Editing a minibinder against a DUF3572 domain-containing protein

The target is a DUF3572 domain-containing protein from Hyphomicrobiales, and the sequence used here may be one domain of it. The site is a largely helical surface where hydrophobic side chains lie among charged ones. The binder is a 71-residue minibinder.

Target sequence: MQSFGNRRFPGKNDPSRERAETLAIEALGYIAGDAKALERFMSLSGLQPDNLRAAAAEPGFLAGVLDFLASDETLLLAFTANAGRNPGEVERARLALAPAGEAI

Starting binder sequence: SAATERRIRELQAAVFELLGLAEAEEEAPMAIRGQDGKLERRLAKAAKKYWDQGIDKLEQFMKVLFAKRNN

A model of the two together, with the target as the first chain:
Amino acid sequence: MQSFGNRRFPGKNDPSRERAETLAIEALGYIAGDAKALERFMSLSGLQPDNLRAAAAEPGFLAGVLDFLASDETLLLAFTANAGRNPGEVERARLALAPAGEAI
Amino acid sequence: SAATERRIRELQAAVFELLGLAEAEEEAPMAIRGQDGKLERRLAKAAKKYWDQGIDKLEQFMKVLFAKRNN
């Protein structure tokens, strides 16, 4: 997973981080499947076609996807119901993907 | 425009497919054991495999959204 998150991966033996990354990818796909949600995400995050790949390579990209999701309760509940997940999983994933607590 | 809306829906479906969520489930229907973490690992593996392709498709979808303002 070379460009995925662009942190000190791959090969980390951290199943909770892997699950959190999977959840964040699922959330990104859900957001991308709803044009209004995607437009809001792009507007709030500053994402545009010409900076998407660079942003996706940054270590905090997937955490940012989950932060956006968590900031919109309606979207969060819709996503978790659709994915068969509960909102607590999103919060745990945010914690697992957060910078190492000392880094923001 | 209606043509732009149709293209947006087509690209949205492609992004889902290329991000691997639907294909990961399809690739593992008989191999899913229902064990802890097995489905999640298969989804993570599929997502890793398709990440670059999914980002390329998402970029194209975003270009369509931006282009509708320019026509």
């Amino acid at each position: 997973m070379q460009s995925f998150g662009n942190r000190r991966f791959p090969g980390k033996n951290d199943p909770s981080r892997e699950r959190a990354e999977t959840l964040a990818i699922e959330a990104l796909g859900y957001i991308a499947g709803d044009a209004k949600a995607l437009e809001r995400f792009m507007s709030l995050s500053g994402l545009q076609p010409d900076n998407l790949r660079a942003a996706a390579a940054e270590p905090g990209f997937l955490a940012g996807v989950l932060d956006f999701l968590a900031s919109d309760e309606t979207l969060l509940l819709a996503f978790t119901a659709n994915a068969g997940r509960n909102p607590g999983e999103v919060e745990r994933a945010r914690l697992a993907l957060a910078p190492a607590g000392e880094a923001i | 425009s209606a043509a732009t809306e149709r293209r947006i829906r087509e690209l949205q479906a492609a992004v889902f497919e290329l991000l691997g969520l639907a294909e990961a489930e399809e690739e593992a229907p008989m191999a899913i054991r229902g064990q802890d973490g097995k489905l999640e690992r298969r989804l993570a593996k599929a997502a890793k495999k398709y990440w670059d392709q999914g980002i390329d498709k998402l970029e194209q979808f975003m270009k369509v959204l931006f282009a509708k303002r320019n026509n």

At the start, the binder engages the site mainly through helix 2. Its Trp51, Ile55, Leu58 and Met62 cover a patch that includes the target's Ile25, Leu28, Leu38, Met42 and Leu52, while its Asp52 and Asp56 form salt bridges with target Arg53.

All structures here are predicted, and each effect is computed at the binding interface rather than measured. Every design is compared with its parent, the best sequence up to that point.

Design 1. Q12A, in helix 1, is expected to reduce affinity. Binder Gln12 only grazes target Gly33 in the parent, yet with alanine there the binder can no longer be placed reliably on the target. Alanine lacks both the reach and the hydrogen-bonding amide of glutamine, and either may matter. The edit is dropped.

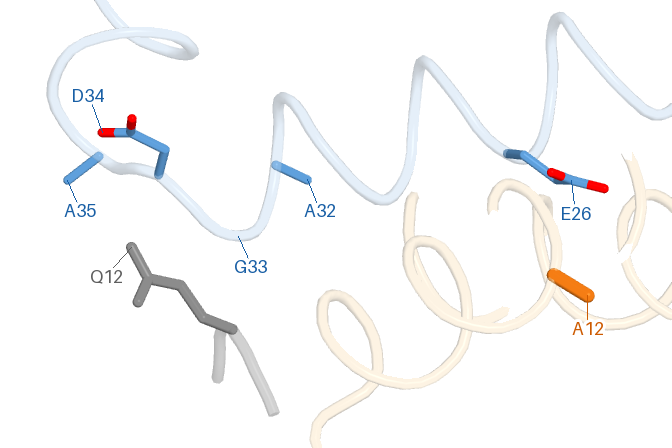
Q12A overlaid on the parent's pose near target Ala32, Gly33 and Asp34, with the old side chain gray, the new one orange and target residues blue. In every panel, a dashed line is a polar contact in that particular model; the text goes by what most predictions agree on, which may be fewer bonds.

Design 2. A44S, in helix 2, scores below the parent. Binder Ala44 has no consistent contact with the target, and the serine version gives an uncertain complex. The contacts do not explain this, though serine's weaker preference for helices could contribute. Alanine stays.

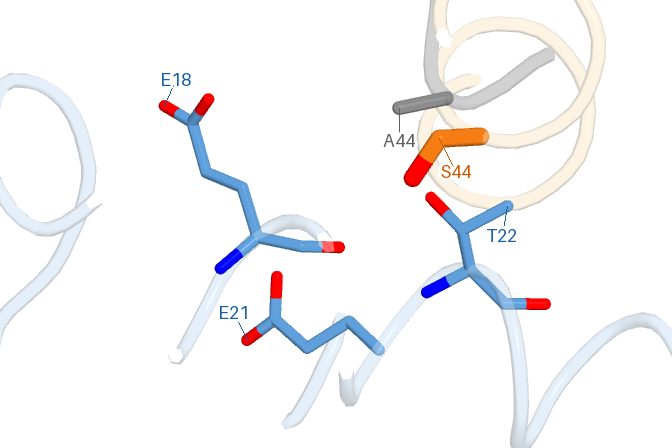
A44S overlaid on the parent's pose, with target Glu18, Glu21 and Thr22.

Design 3. With E40K, also in helix 2, predicted affinity falls. Binder Glu40 has no steady partner on the target, but reversing its charge leaves the binding arrangement unresolved. No lost side-chain contact accounts for the result, and the starting sequence remains the parent.

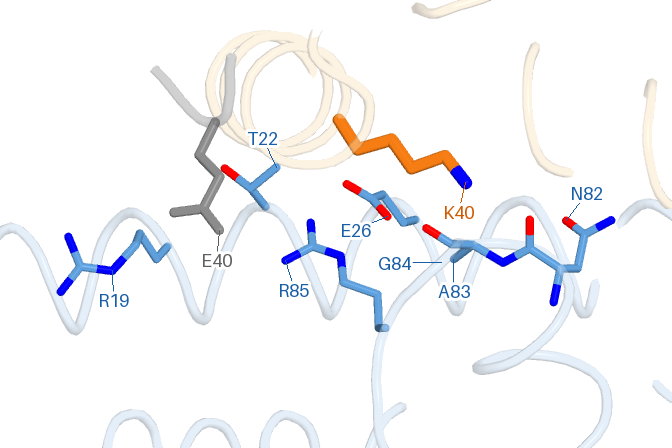
E40K overlaid on the parent's pose, with target Arg19, Thr22, Glu26 and Arg85.

Design 4. F61L, in helix 2, is expected to enhance affinity greatly. Binder Phe61 rests against target Leu38, whereas leucine meets both Leu38 and Ala32, and the binder shifts on the site. In helix 1, Gln12 now hydrogen-bonds to the backbone of target Ala32 and Gly33, and Val15 touches Ala32. In exchange, target Arg53 loses its salt bridge with binder Asp52 and its contact with binder Ile55. Replacing the rigid ring with a smaller side chain probably lets both helices settle against the target. This design becomes the parent.

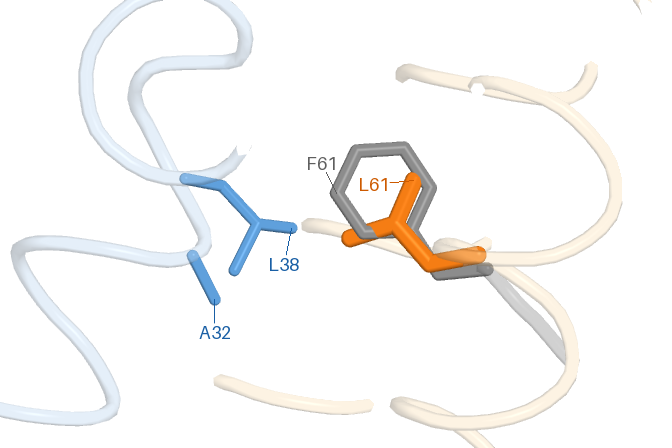
F61L beside target Ala32 and Leu38.

Design 5. L65Y, toward the end of helix 2, is computed to be strongly unfavorable. Binder Leu65 nestles against target Ala35 and Leu38, and with tyrosine no dependable model of the complex emerges. The larger ring and its polar hydroxyl may fit poorly on this nonpolar surface. Leucine is retained.

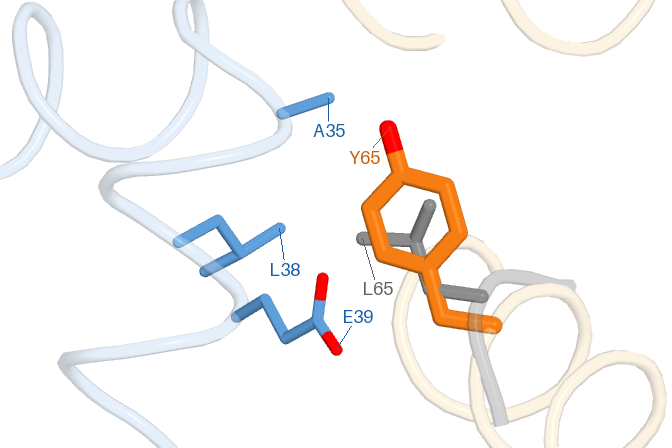
L65Y with target Ala35, Leu38 and Glu39.

Design 6. L61V scores far below the parent. Valine still touches target Leu38 but misses Ala32. Binder Gln12 also loses its hydrogen bond to target Gly33, and binder Leu65 parts from target Ala35, although binder Ile55 regains target Arg53. Since phenylalanine and valine both trail leucine, shape seems decisive here: one may be too bulky, the other too short. Leu61 stays.

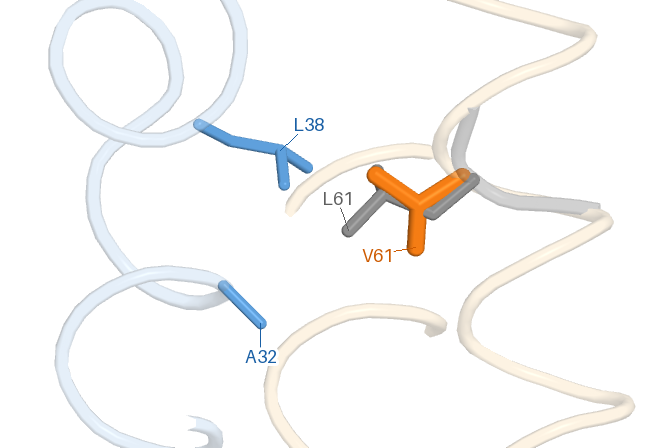
L61V next to target Ala32 and Leu38.

Design 7. K63V, in helix 2, leaves predicted affinity about the same. Both side chains lie against target Pro49, suggesting that this contact needs only some hydrocarbon surface. A salt bridge appears between binder Arg69 and target Glu39 without a clear benefit, and the edit is not kept.

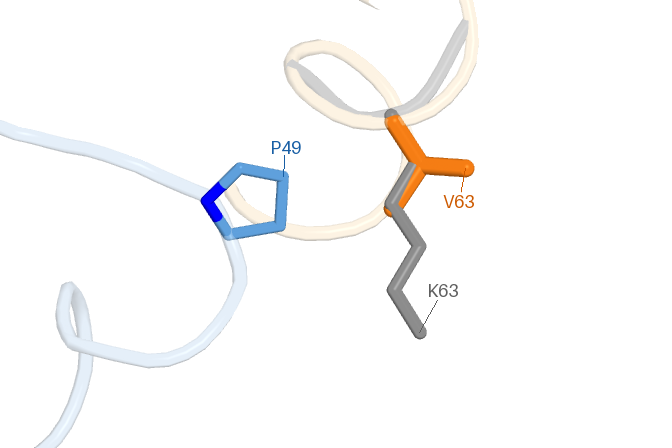
K63V alongside target Pro49.

Design 8. D56K, in helix 2, is computed to be roughly neutral. The salt bridge from binder Asp56 to target Arg53 gives way to neighboring positive charges, while binder Ile55 gains contact with that arginine. Surface salt bridges compete with water and often contribute little, which may be why this reversal is tolerated. The parent keeps Asp56.

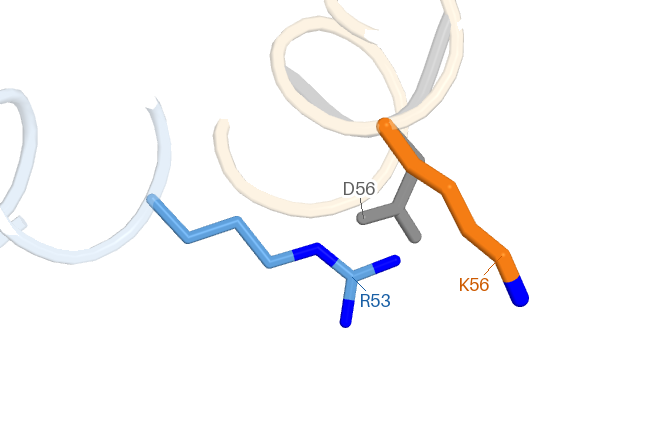
D56K beside target Arg53.

Design 9. With E26L, in helix 1, predicted affinity rises. Binder Glu26 sits near target Glu21, bringing negative charges together. Leucine carries no charge and lightly brushes the target's Phe4, Thr22 and Ile25. Because these contacts are marginal, relief of repulsion may matter as much as the added nonpolar surface. E26L is carried forward with F61L.

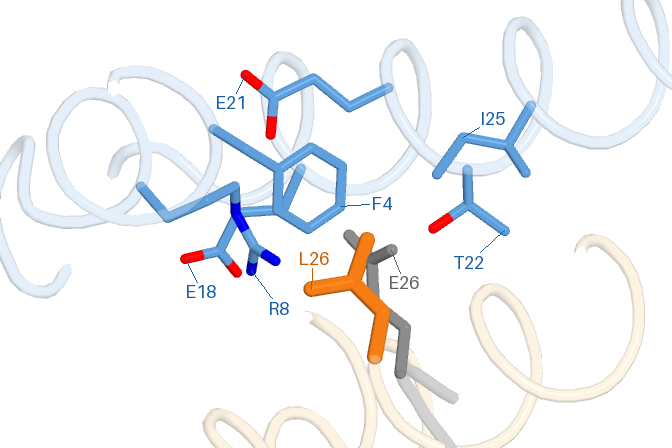
E26L among target Phe4, Glu21, Thr22 and Ile25.

Design 10. F16Q, in helix 1, scores level with the parent. Binder Phe16 only skims target Gly29, whereas glutamine lies against it and hydrogen-bonds to its backbone. The new bond may do no more than repay the cost of taking the amide out of water. Phe16 is retained.

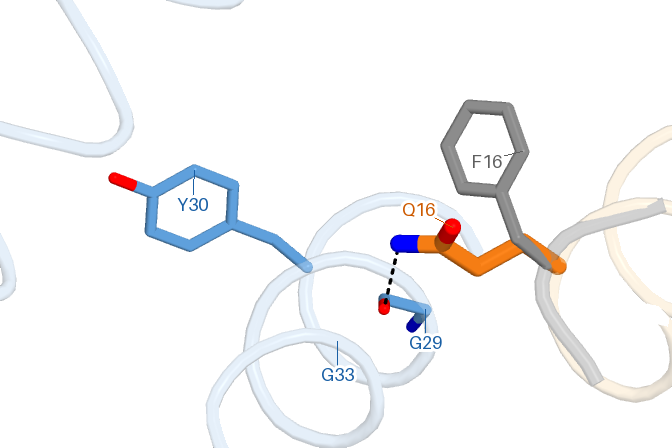
F16Q with target Gly29, Tyr30 and Gly33.

Design 11. M62D, in helix 2, is expected to reduce affinity sharply. Binder Met62 fits among the target's Met42, Leu47, Gln48, Pro49 and Leu52, and with aspartate the binder's placement becomes uncertain. A short, charged side chain probably leaves this mostly nonpolar hollow unfilled and is costly to bury. The edit is rejected.

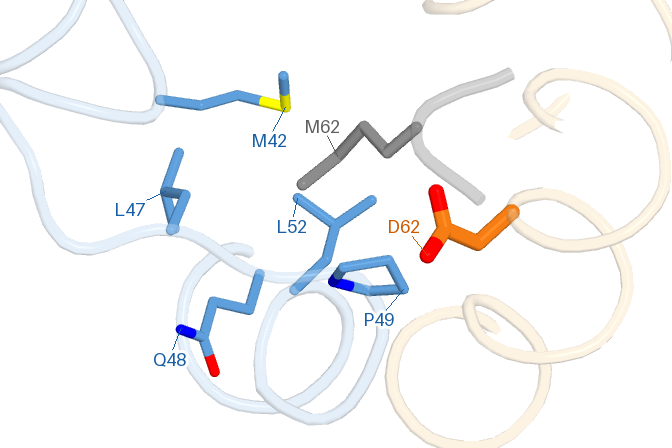
M62D overlaid on the parent's pose, with target Met42, Leu47, Gln48, Pro49 and Leu52.

Design 12. K63V, now made in the F61L/E26L parent, again has no clear effect on predicted affinity. Valine preserves the contact with target Pro49, and nothing changes elsewhere. The same result in two backgrounds supports the view that lysine's charge matters little here. The parent is unchanged.

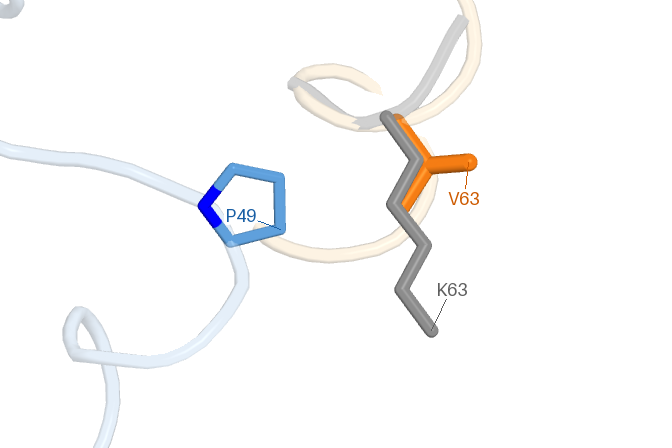
K63V next to target Pro49.

Design 13. P29K, in helix 1, is computed to be favorable. Binder Pro29 makes no lasting contact with the target, while lysine forms a salt bridge with target Glu18. Binder Arg33, in the following loop, also comes to rest on target Pro15. The charge pair is a plausible source of the gain, but removing proline may also steady the helix, and this design cannot separate the two. P29K joins the parent.

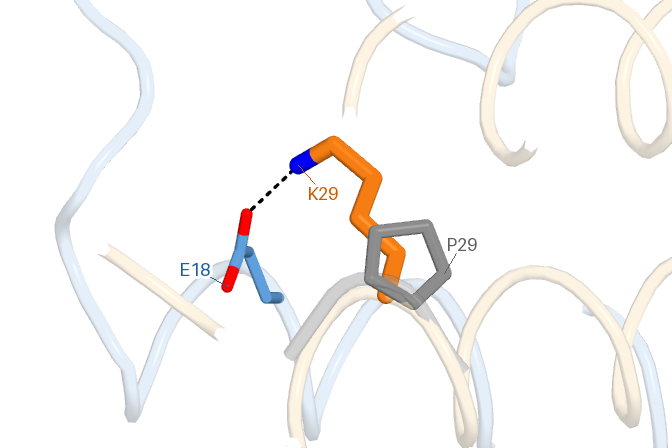
P29K alongside target Glu18.

Design 14. With W51R, in helix 2, predicted affinity falls steeply. Binder Trp51 lies against a hydrophobic cluster formed by the target's Ile25, Leu28, Phe61 and Leu62. The arginine version has no well-defined bound position. Although also large, arginine likely fails to replace the broad aromatic surface and brings a charge among nonpolar neighbors. Tryptophan stays.

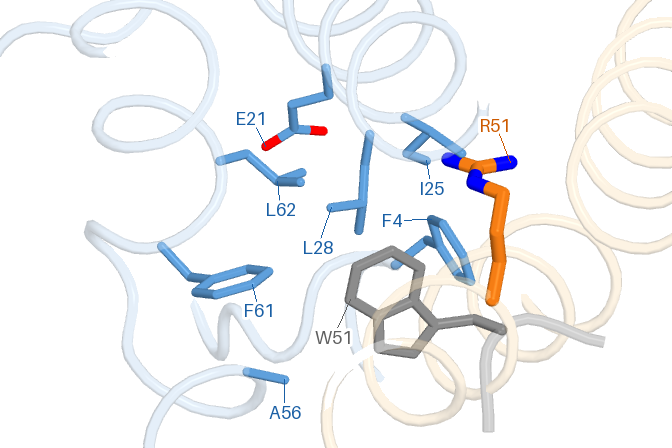
W51R overlaid on the parent's pose, with target Ile25, Leu28, Phe61 and Leu62.

Design 15. M30R, in helix 1, scores about the same as the parent. Binder Met30 touches target Glu18 and Arg19; arginine keeps only the Arg19 contact and puts like charges close together. Target Thr22 trades binder Glu27 for Leu26, and binder Leu65 picks up target Ala35. These changes may offset one another, and the edit is set aside.

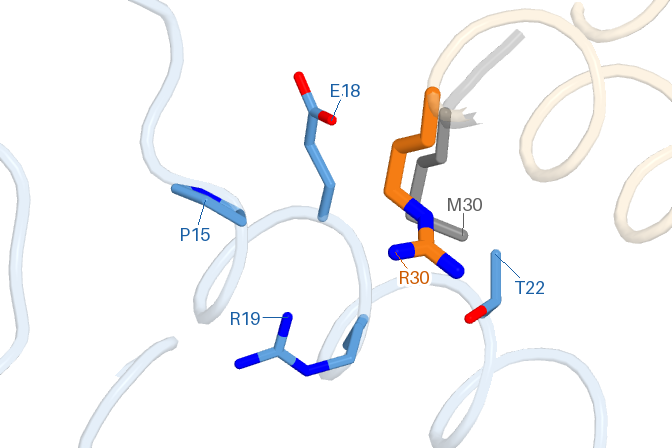
M30R with target Pro15, Glu18, Arg19 and Thr22.

Design 16. I55D, in helix 2, is computed to be highly unfavorable. Binder Ile55, a helical turn from Trp51, presses against target Leu52, Arg53 and Ala56. With aspartate, the complex cannot be modelled with confidence. Although an acid could in principle pair with that arginine, the position appears to need nonpolar bulk. Ile55 is kept.

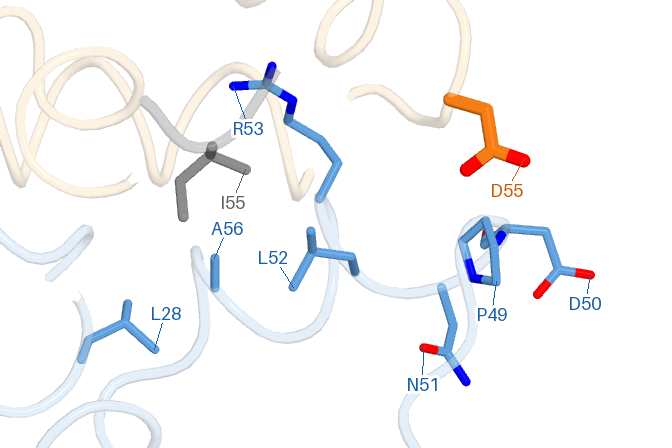
I55D overlaid on the parent's pose, with target Leu52, Arg53 and Ala56.

Design 17. R33N, in the loop between the binder's helices, is expected to leave affinity essentially unchanged. Binder Arg33 leans on target Pro15, while the shorter asparagine finds no regular partner. That contact therefore seems dispensable, and is unlikely to be the main reason for the gain with P29K. The parent retains Arg33.

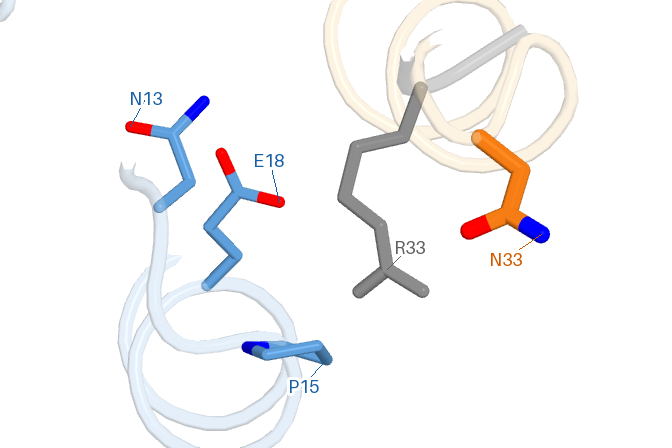
R33N near target Asn13, Pro15 and Glu18.

Design 18. With F16V, in helix 1, predicted affinity holds steady. Binder Phe16 makes glancing contact with target Gly29, and valine does likewise with Gly29 and Gly33. Aromatic, polar and small branched side chains all fare alike here, suggesting that the position contributes little. The edit is not carried forward.

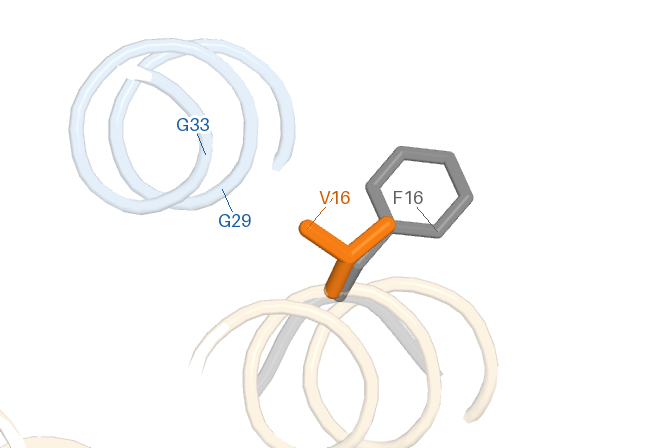
F16V beside target Gly29 and Gly33.

The best design overall is design 13, which carries E26L/P29K/F61L and scores far above the starting sequence.

Final binder sequence: SAATERRIRELQAAVFELLGLAEAELEAKMAIRGQDGKLERRLAKAAKKYWDQGIDKLEQLMKVLFAKRNN

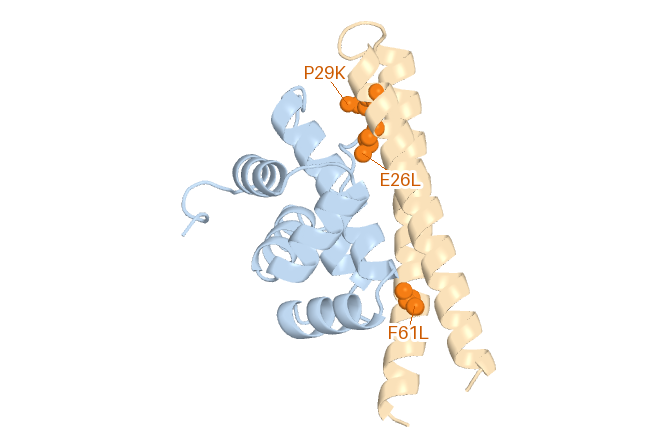
The whole final complex, with the target pale blue, the binder pale orange and the side chains of E26L/P29K/F61L as orange spheres.

The final interface is predicted with confidence and involves both binder helices. In this model, binder Leu26 sits against target Phe4, and binder Leu61 retains target Leu38, while target Ala32 is met by binder Gln12 and Val15.

Against this target, the predictions favor a closely fitted hydrophobic face on binder helix 2: a large aromatic at Trp51, a branched nonpolar side chain at Ile55, a long nonpolar one at Met62, and leucine at positions 61 and 65. Binder Leu58 and Phe66 belong to the same face, though no edit tests them. On helix 1, they favor Gln12 for hydrogen bonds to the target backbone, an uncharged side chain such as leucine at position 26 near target Glu21, and lysine in place of proline at position 29, opposite target Glu18.

Binder positions 16, 30, 33, 56 and 63 tolerate the substitutions tried, even where a salt bridge or hydrogen bond comes or goes. A44S and E40K are disfavored in the starting background, for reasons the contacts leave open. The changes that the predictions argue against most strongly are charged residues at positions 51, 55 and 62, tyrosine at position 65, and either phenylalanine or valine at position 61.